# A nanobody against ribosome-binding factor A

An arginine projects from a helix of ribosome-binding factor A from Chloroflexota, and the starting nanobody surrounded it with a tyrosine, an isoleucine and acidic side chains. The site continues along that basic helix and onto a neighbouring acidic stretch. All structures and binding changes here were predicted by computation, not observed.

Target: MVERIKTILSELLLREIEDPRLQQVTITDVKLDNEISYANIYVNALGDENRRQEVMAGLERAKGFLRRELGKRIRVRSVPALIFHWDATLEYGERINRLIDSLDIPPETEDDRDEFEPDELD

Starting nanobody: EVQLQASGGGLVQAGGSLRLSCAASGRTSSIYSTAWFRQAPGKEREFVTAIDVEIGARSYTDSVKGRFTISRDNAKNTVYLEMNSLKPEDTAVYYCATTTTDLDYVDYDEKDFDYWGQGTQVTVSS

Predicted structure:
Amino acid sequence: MVERIKTILSELLLREIEDPRLQQVTITDVKLDNEISYANIYVNALGDENRRQEVMAGLERAKGFLRRELGKRIRVRSVPALIFHWDATLEYGERINRLIDSLDIPPETEDDRDEFEPDELD
Amino acid sequence: EVQLQASGGGLVQAGGSLRLSCAASGRTSSIYSTAWFRQAPGKEREFVTAIDVEIGARSYTDSVKGRFTISRDNAKNTVYLEMNSLKPEDTAVYYCATTTTDLDYVDYDEKDFDYWGQGTQVTVSS
Repeated sequence: MVERIKTILSELLLREIEDPRLQQVTITDVKLDNEISYANIYVNALGDENRRQEVMAGLERAKGFLRRELGKRIRVRSVPALIFHWDATLEYGERINRLIDSLDIPPETEDDRDEFEPDELD
Repeated sequence: EVQLQASGGGLVQAGGSLRLSCAASGRTSSIYSTAWFRQAPGKEREFVTAIDVEIGARSYTDSVKGRFTISRDNAKNTVYLEMNSLKPEDTAVYYCATTTTDLDYVDYDEKDFDYWGQGTQVTVSS
């Protein structure tokens, strides 16, 4: 289910929305709660804090459309509400990679992404 | 009040193309989305496609996806429907319609649309 939601929303953002705020946005992860009431959608895009704010505002404006189109495609009785999160994993992953290069430590798994503390990187 | 004028219909051979236009006048700043519906003889009016005029978010019924493209030109208050690879089953009267509110989680039902244009006939011959 989560992979299907990720694929559907990625295609919608790529092909069906012309909002400049939402161009070149990547969905990096999707997580569902146990009751499938909420879909936590993690996103990133290249840029600074202004880009992050721009992306997050665009996603909130498009939320209704995205949920509607998702519901049509997955054909479930109850479509989960969409909650958008900025994914700082690229910055965290870069920090972990630098640490691994110096200490040879295994990288953090993607299964723990919801447990990531957003780092105040550099 | 919004007034809508649909145009661009006609007779075309199967596999051909047409471009429909829906020009809006009046209180056009109140338009949230514009949609095309169609009604074939003896059938109920059905949803074809819609566009959110602010963000350009597009929706299509399955039977036209990949063949039809909706677009907008907000400077002209006009929405376009490019119809390619037309089939005889696309034969219908095409109507454009607008809503002035966000239709959160509502299927595109004709009852949700506030203003309607007069139809334009599209006929696709074998």

Numbering is sequential along each chain, not by an antibody scheme. Changes always refer to the binder, and each variant was made from and compared with the incumbent, the best design so far.

## CDR3 along the basic helix

D102Q replaced an aspartate that formed a salt bridge with target R68. The result was a large predicted loss. Glutamine only grazed target R61 and G64, and binder S59 lost its hydrogen bond to target K72. A neutral amide probably could not stand in for the charge.

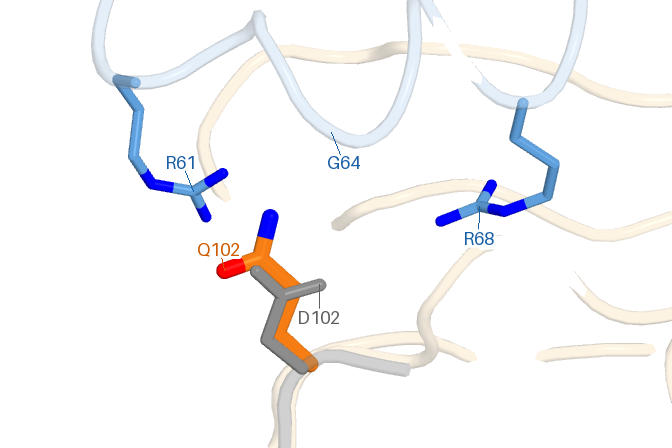
D102Q near target R61, G64 and R68, with the old side chain gray, the new one orange and target residues blue. Here and below, any dashes link polar atoms that lie close in one sampled model; some don't hold up in repeat predictions, and the text doesn't count them.

D104Y changed an aspartate that lay lightly against target G64 and R68. Predicted affinity was lower. The tyrosine packed against target G64 and R67, but binder I55 lost its packing on target R61 and binder E54 came near the like-charged target D19. The new contact may have come at CDR2's expense.

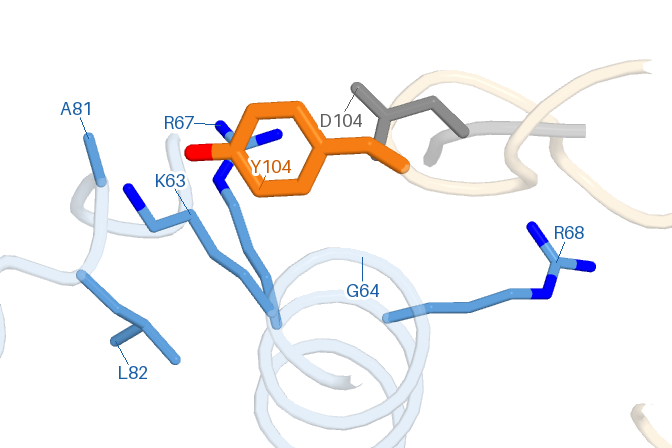
D104Y beside target G64, R67 and R68.

## The loops around target R61

I55M/G56Y/D104P/V106A altered an isoleucine that packed against target D19, R61 and A62 and made backbone hydrogen bonds with target E18 and D19. The other residues had only marginal contacts, G56 with target E16 to E18, D104 with G64 and R68, and V106 with R68. The variant ranked far worse. It could not be placed reliably on the target, and no single change could be blamed.

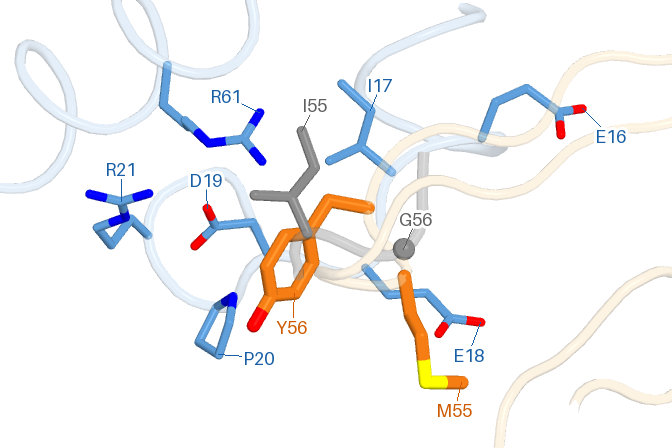
I55M and G56Y near target E18, D19 and R61, laid onto the incumbent's pose.

Y32F removed the hydroxyl from a CDR1 tyrosine that both hydrogen-bonded to target R61 and packed against it. Predicted affinity was higher, and this became the incumbent. Phenylalanine kept the packing without the hydrogen bond. The ring was probably the useful part, since a hydroxyl at an interface may not repay the cost of shedding its water.

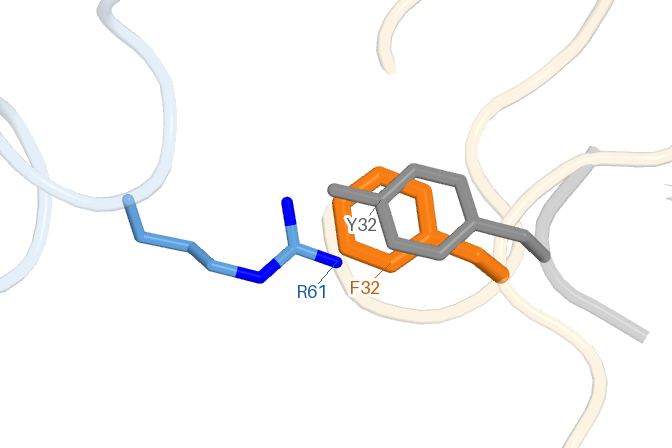
Y32F against target R61.

In D52H/A57L/L103Y/V106M, D52 had formed a salt bridge with target R61, and A57 had rested on target F65. L103 had a backbone hydrogen bond to target R68, which V106 brushed. The predicted loss was large, with no dependable binding geometry. Losing a charge pair and crowding the alanine's space were both plausible causes.

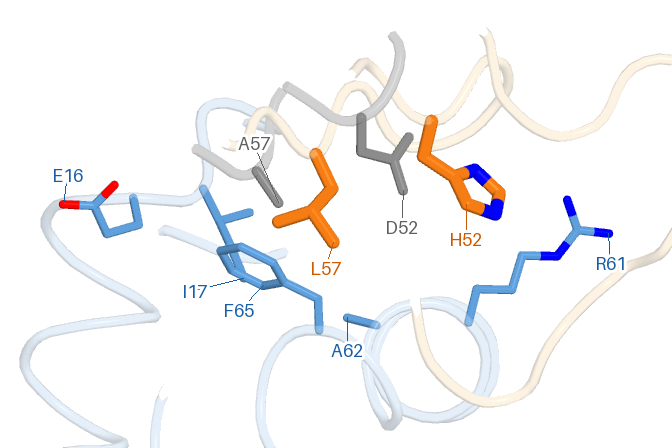
A57L and D52H near target R61 and F65.

F32Y/S59G/L103F/D104F restored the hydroxyl beside target R61 and removed the serine that hydrogen-bonded to target E69 and K72. It also put rings in place of L103 and D104, near target R68. This ranked far worse and gave no trustworthy complex. The lost serine bonds or the added bulk may have compounded the reversal of Y32F.

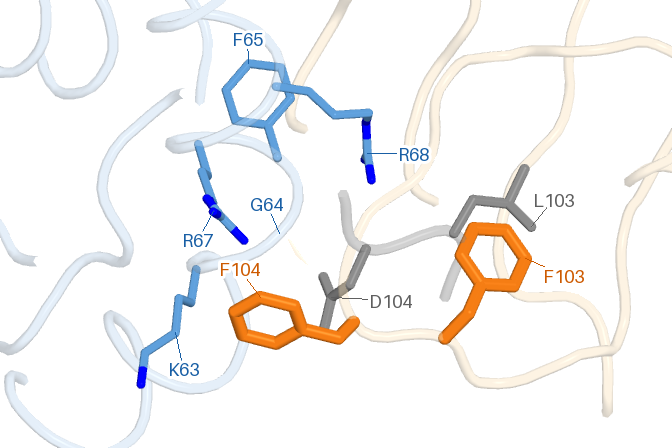
D104F and L103F near target G64, R67 and R68, overlaid on the incumbent's pose.

F32D/D52N/R58W/Y105L replaced the ring and an acid at target R61, along with a tyrosine lying against target R67. It also replaced R58, which formed salt bridges with target E16 and E18 and hydrogen bonds to the backbone of target R15 and E16. Predicted affinity was much lower. The binding mode was unresolved, plausibly because charge pairs on both sides of the site went at once.

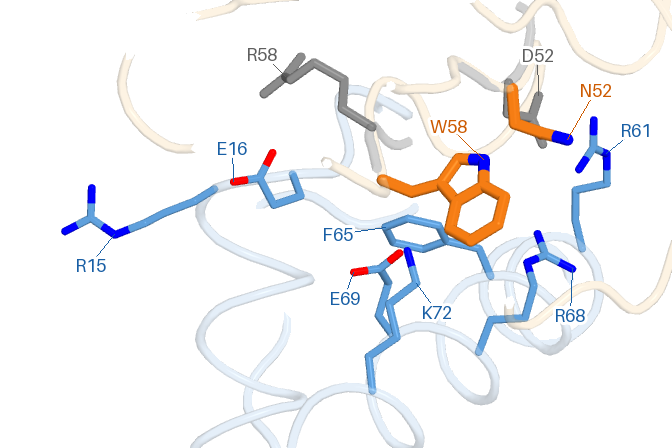
R58W and D52N near target E16 and R61, superimposed on the incumbent's pose.

## CDR2 and CDR3 across the site

G56T/Y108A changed a glycine skimming target E16 to E18 and a tyrosine that packed against and hydrogen-bonded to target R68. A large predicted loss followed. Threonine gained packing and a backbone hydrogen bond with target E18, and binder I55 and A57 picked up contacts, but A108 hardly reached target R68. Binder R58 also lost its salt bridge to target E16, its bond to R15 and its packing on E18. Either the shifted CDR2 or the missing ring could have been responsible.

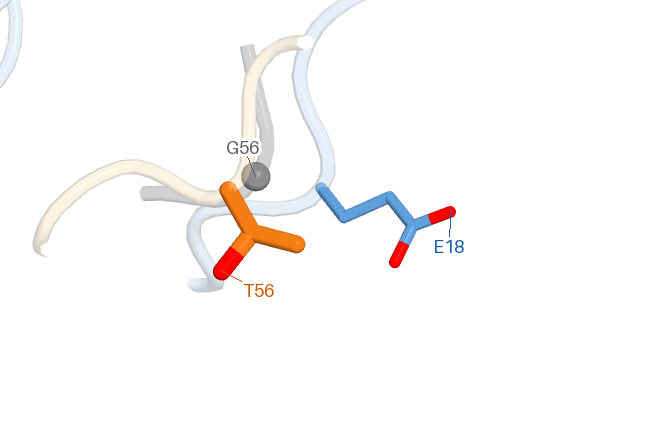
G56T beside target E18.

I55R/D104W replaced the isoleucine nestled among target I17, D19, R61 and A62, and the aspartate loosely adjoining target G64 and R68. It ranked much worse, without a settled position on the target. An arginine beside target R61 might have been repelled, although the bulky tryptophan could also have contributed.

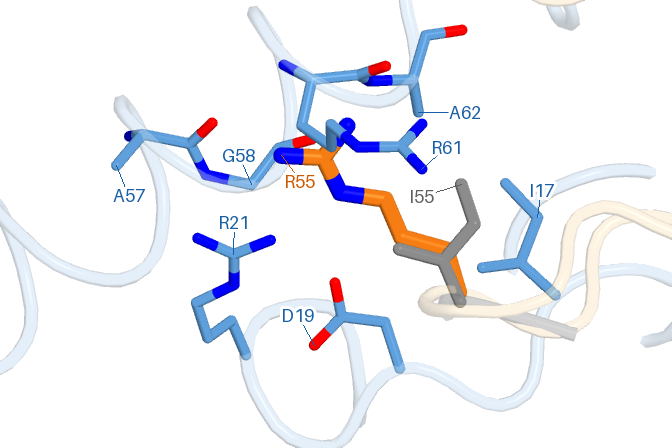
I55R among target I17, D19, R61 and A62, laid onto the incumbent's pose.

F32Y/Y105L changed the rings packed against target R61 and R67, respectively. Predicted affinity was lower. The tyrosine at 32 regained its hydrogen bond, while leucine left target R67 and only skimmed R68. Reversing Y32F might explain the loss, so the leucine's own effect was unclear.

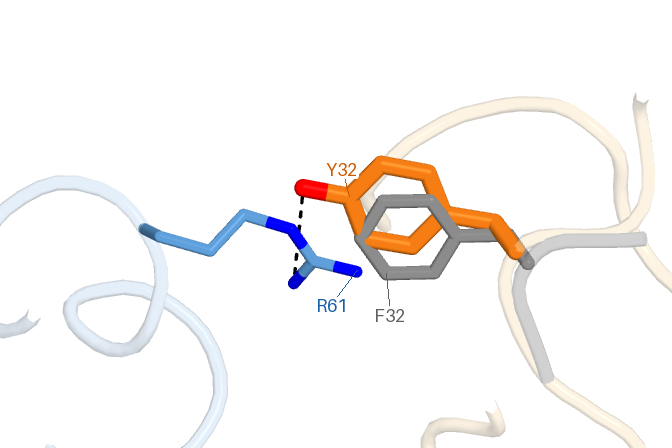
F32Y against target R61.

D104K/Y105T replaced the aspartate near target G64 and R68 and the tyrosine on target R67. This brought a predicted gain, and both changes were carried forward. The new side chains made only faint contact, lysine with target R67 and threonine with R68, but binder L103 and V106 now packed against R68. Since lysine has no obvious charge advantage beside arginines, the benefit may have come from how the loop settled.

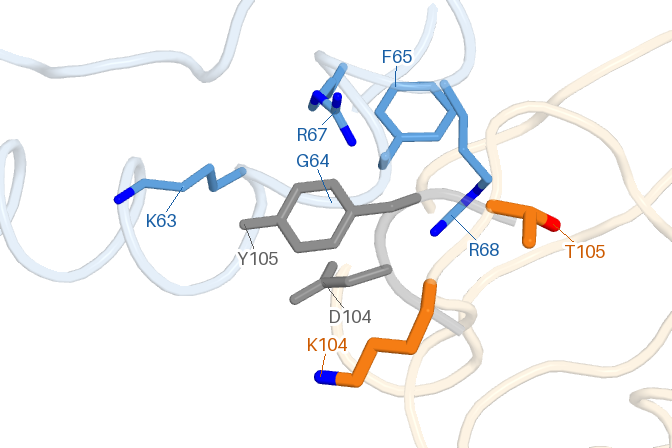
D104K and Y105T near target G64, R67 and R68.

## Side-chain packing at target R61 and R68

I55S put a small polar residue in place of the isoleucine against target D19, R61 and A62. Predicted affinity was far lower, and no reliable complex emerged. This lone change suggested that the hydrophobic side chain helps seat CDR2, since serine could in principle make the same backbone bonds.

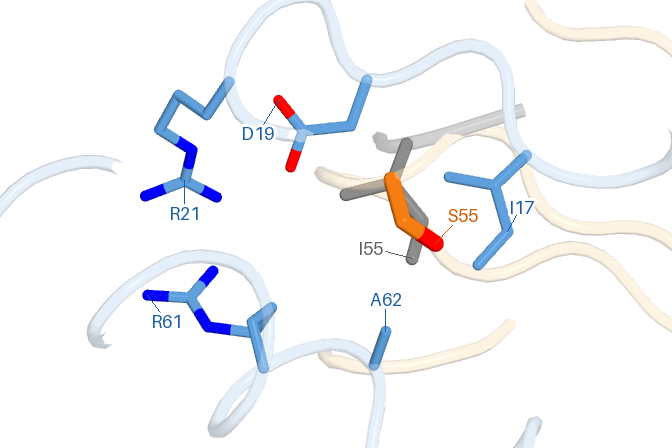
I55S near target D19, R61 and A62.

L103V shortened a leucine that packed against target R68 and bonded to it through the backbone. The ranking was essentially unchanged, and the incumbent stayed. Valine kept both interactions, although binder V106 lost its packing on R68. Either aliphatic side chain apparently sufficed.

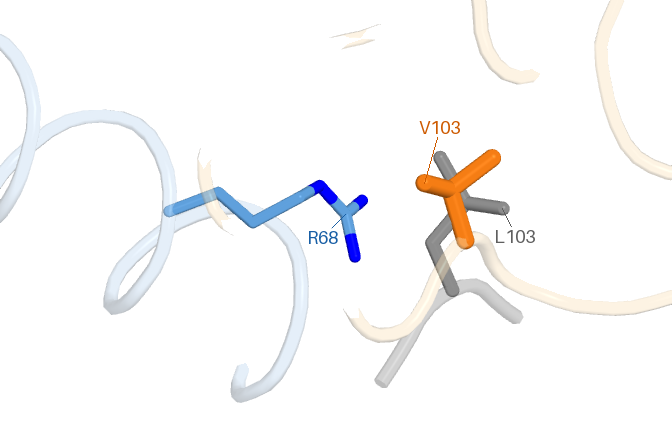
L103V beside target R68.

F32I exchanged the ring on target R61 for a branched aliphatic side chain. It ranked worse. Isoleucine scarcely reached the arginine, and binder V106 again came off target R68. Hydrophobicity alone seemed insufficient, as a flat ring can lie along an arginine and interact with its positive charge.

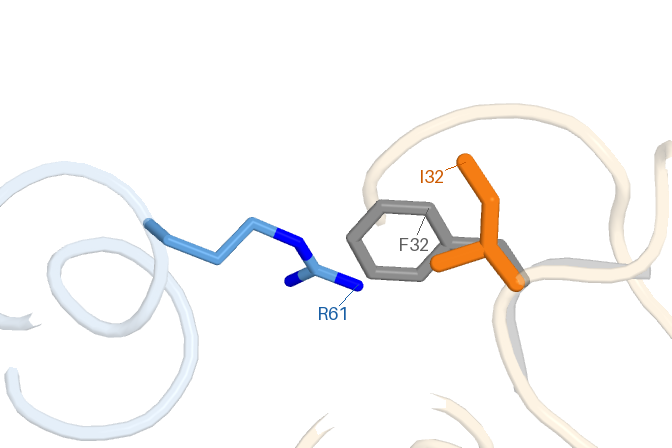
F32I near target R61.

I55V/S59T/L103F/T105S changed the isoleucine on target D19, R61 and A62, the serine bonded to target E69 and K72, and a leucine and threonine at target R68. The predicted loss was large. Valine no longer packed against target A62, and F103 kept its packing on R68 but lost the backbone bond. T59 retained the serine's bonds, S105 stayed marginal, and binder E54 gained a salt bridge with target R21. Positions 55 and 103 were the likeliest causes, though neither change was isolated.

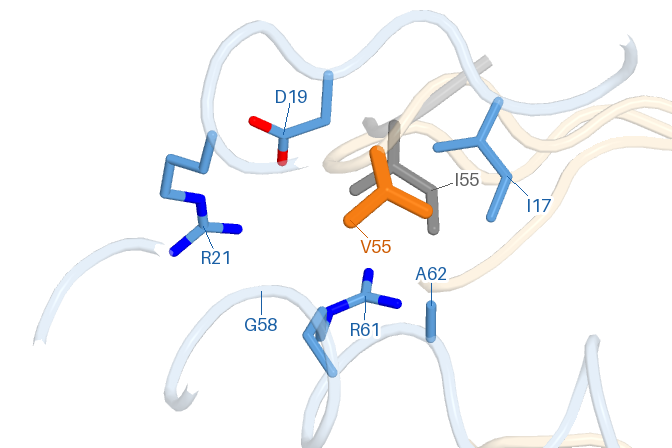
I55V near target D19, R61 and A62.

## The charged contacts of CDR3 and CDR2

D102E/L103V/V106Q/E110P changed the acid paired with target R68, the leucine bonded to it, and a valine then packing against target R68 and V79. E110 had no persistent target contact. Predicted affinity was higher, and the variant became the incumbent. E102 kept the salt bridge and added packing on R68, V103 kept only the backbone bond, and Q106 lay against target G71. P110 stayed clear of the target. Glutamate's longer reach may have helped, but the credit could not be divided.

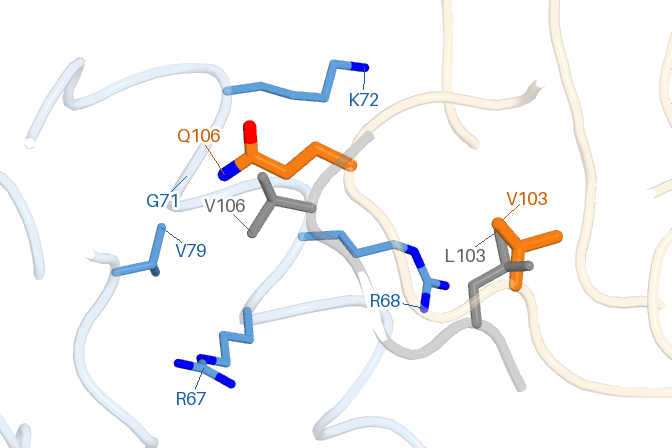
V106Q and L103V near target R68, G71 and V79.

E54P/A57T/R58H/S59Q altered CDR2 residues that contacted target R61, F65, E16 and E18, and E69, respectively. The variant ranked far worse and had no credible placement. Removing the salt bridges of E54 and R58 probably hurt, and proline may have distorted the loop.

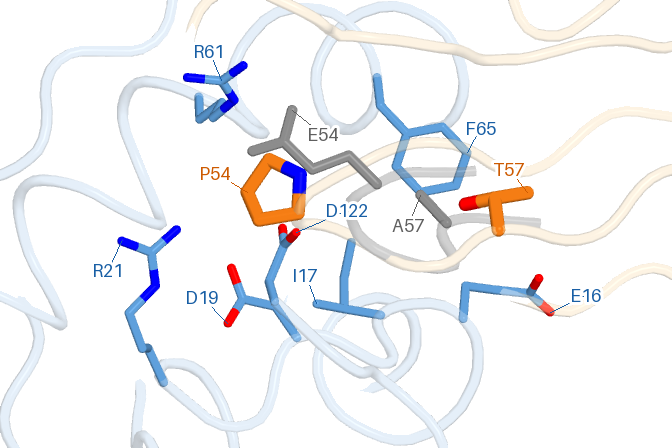
E54P and A57T near target R61 and F65.

## What the target wants

The best design carried Y32F/D102E/L103V/D104K/Y105T/V106Q/E110P and ranked far better than the start, with a confidently predicted interface.

Final nanobody: EVQLQASGGGLVQAGGSLRLSCAASGRTSSIFSTAWFRQAPGKEREFVTAIDVEIGARSYTDSVKGRFTISRDNAKNTVYLEMNSLKPEDTAVYYCATTTTEVKTQDYDPKDFDYWGQGTQVTVSS

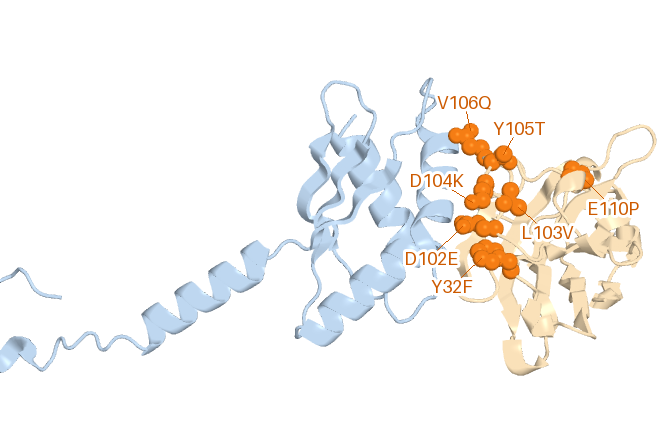
The final complex, with the target pale blue, the binder pale orange and the side chains that differ from the start as orange spheres.

At target R61, the predictions favored phenylalanine at binder position 32 over tyrosine or isoleucine, with the acids D52 and E54 alongside. They favored isoleucine at 55, filling the space by target D19, R61 and A62. At target R68, they favored an acid at 102 and leucine or valine at 103, with its backbone hydrogen bond intact.

The rest of CDR2 was best left as it started, with G56, a small A57 on target F65, R58 paired with target E16 and E18, and S59 bonded to target E69. These residues, like D52 and E54, were only changed in combination, so their individual importance is less certain. Binder R72 added a framework salt bridge to target E18.

Positions 104 to 106 accepted polar replacements within combined changes. The predictions argued against neutralizing 102, shrinking 55 to serine, and placing an aromatic ring at 104 or, on weaker evidence, at 103. New contacts did not bring a predicted gain in variants that also loosened CDR2's existing ones.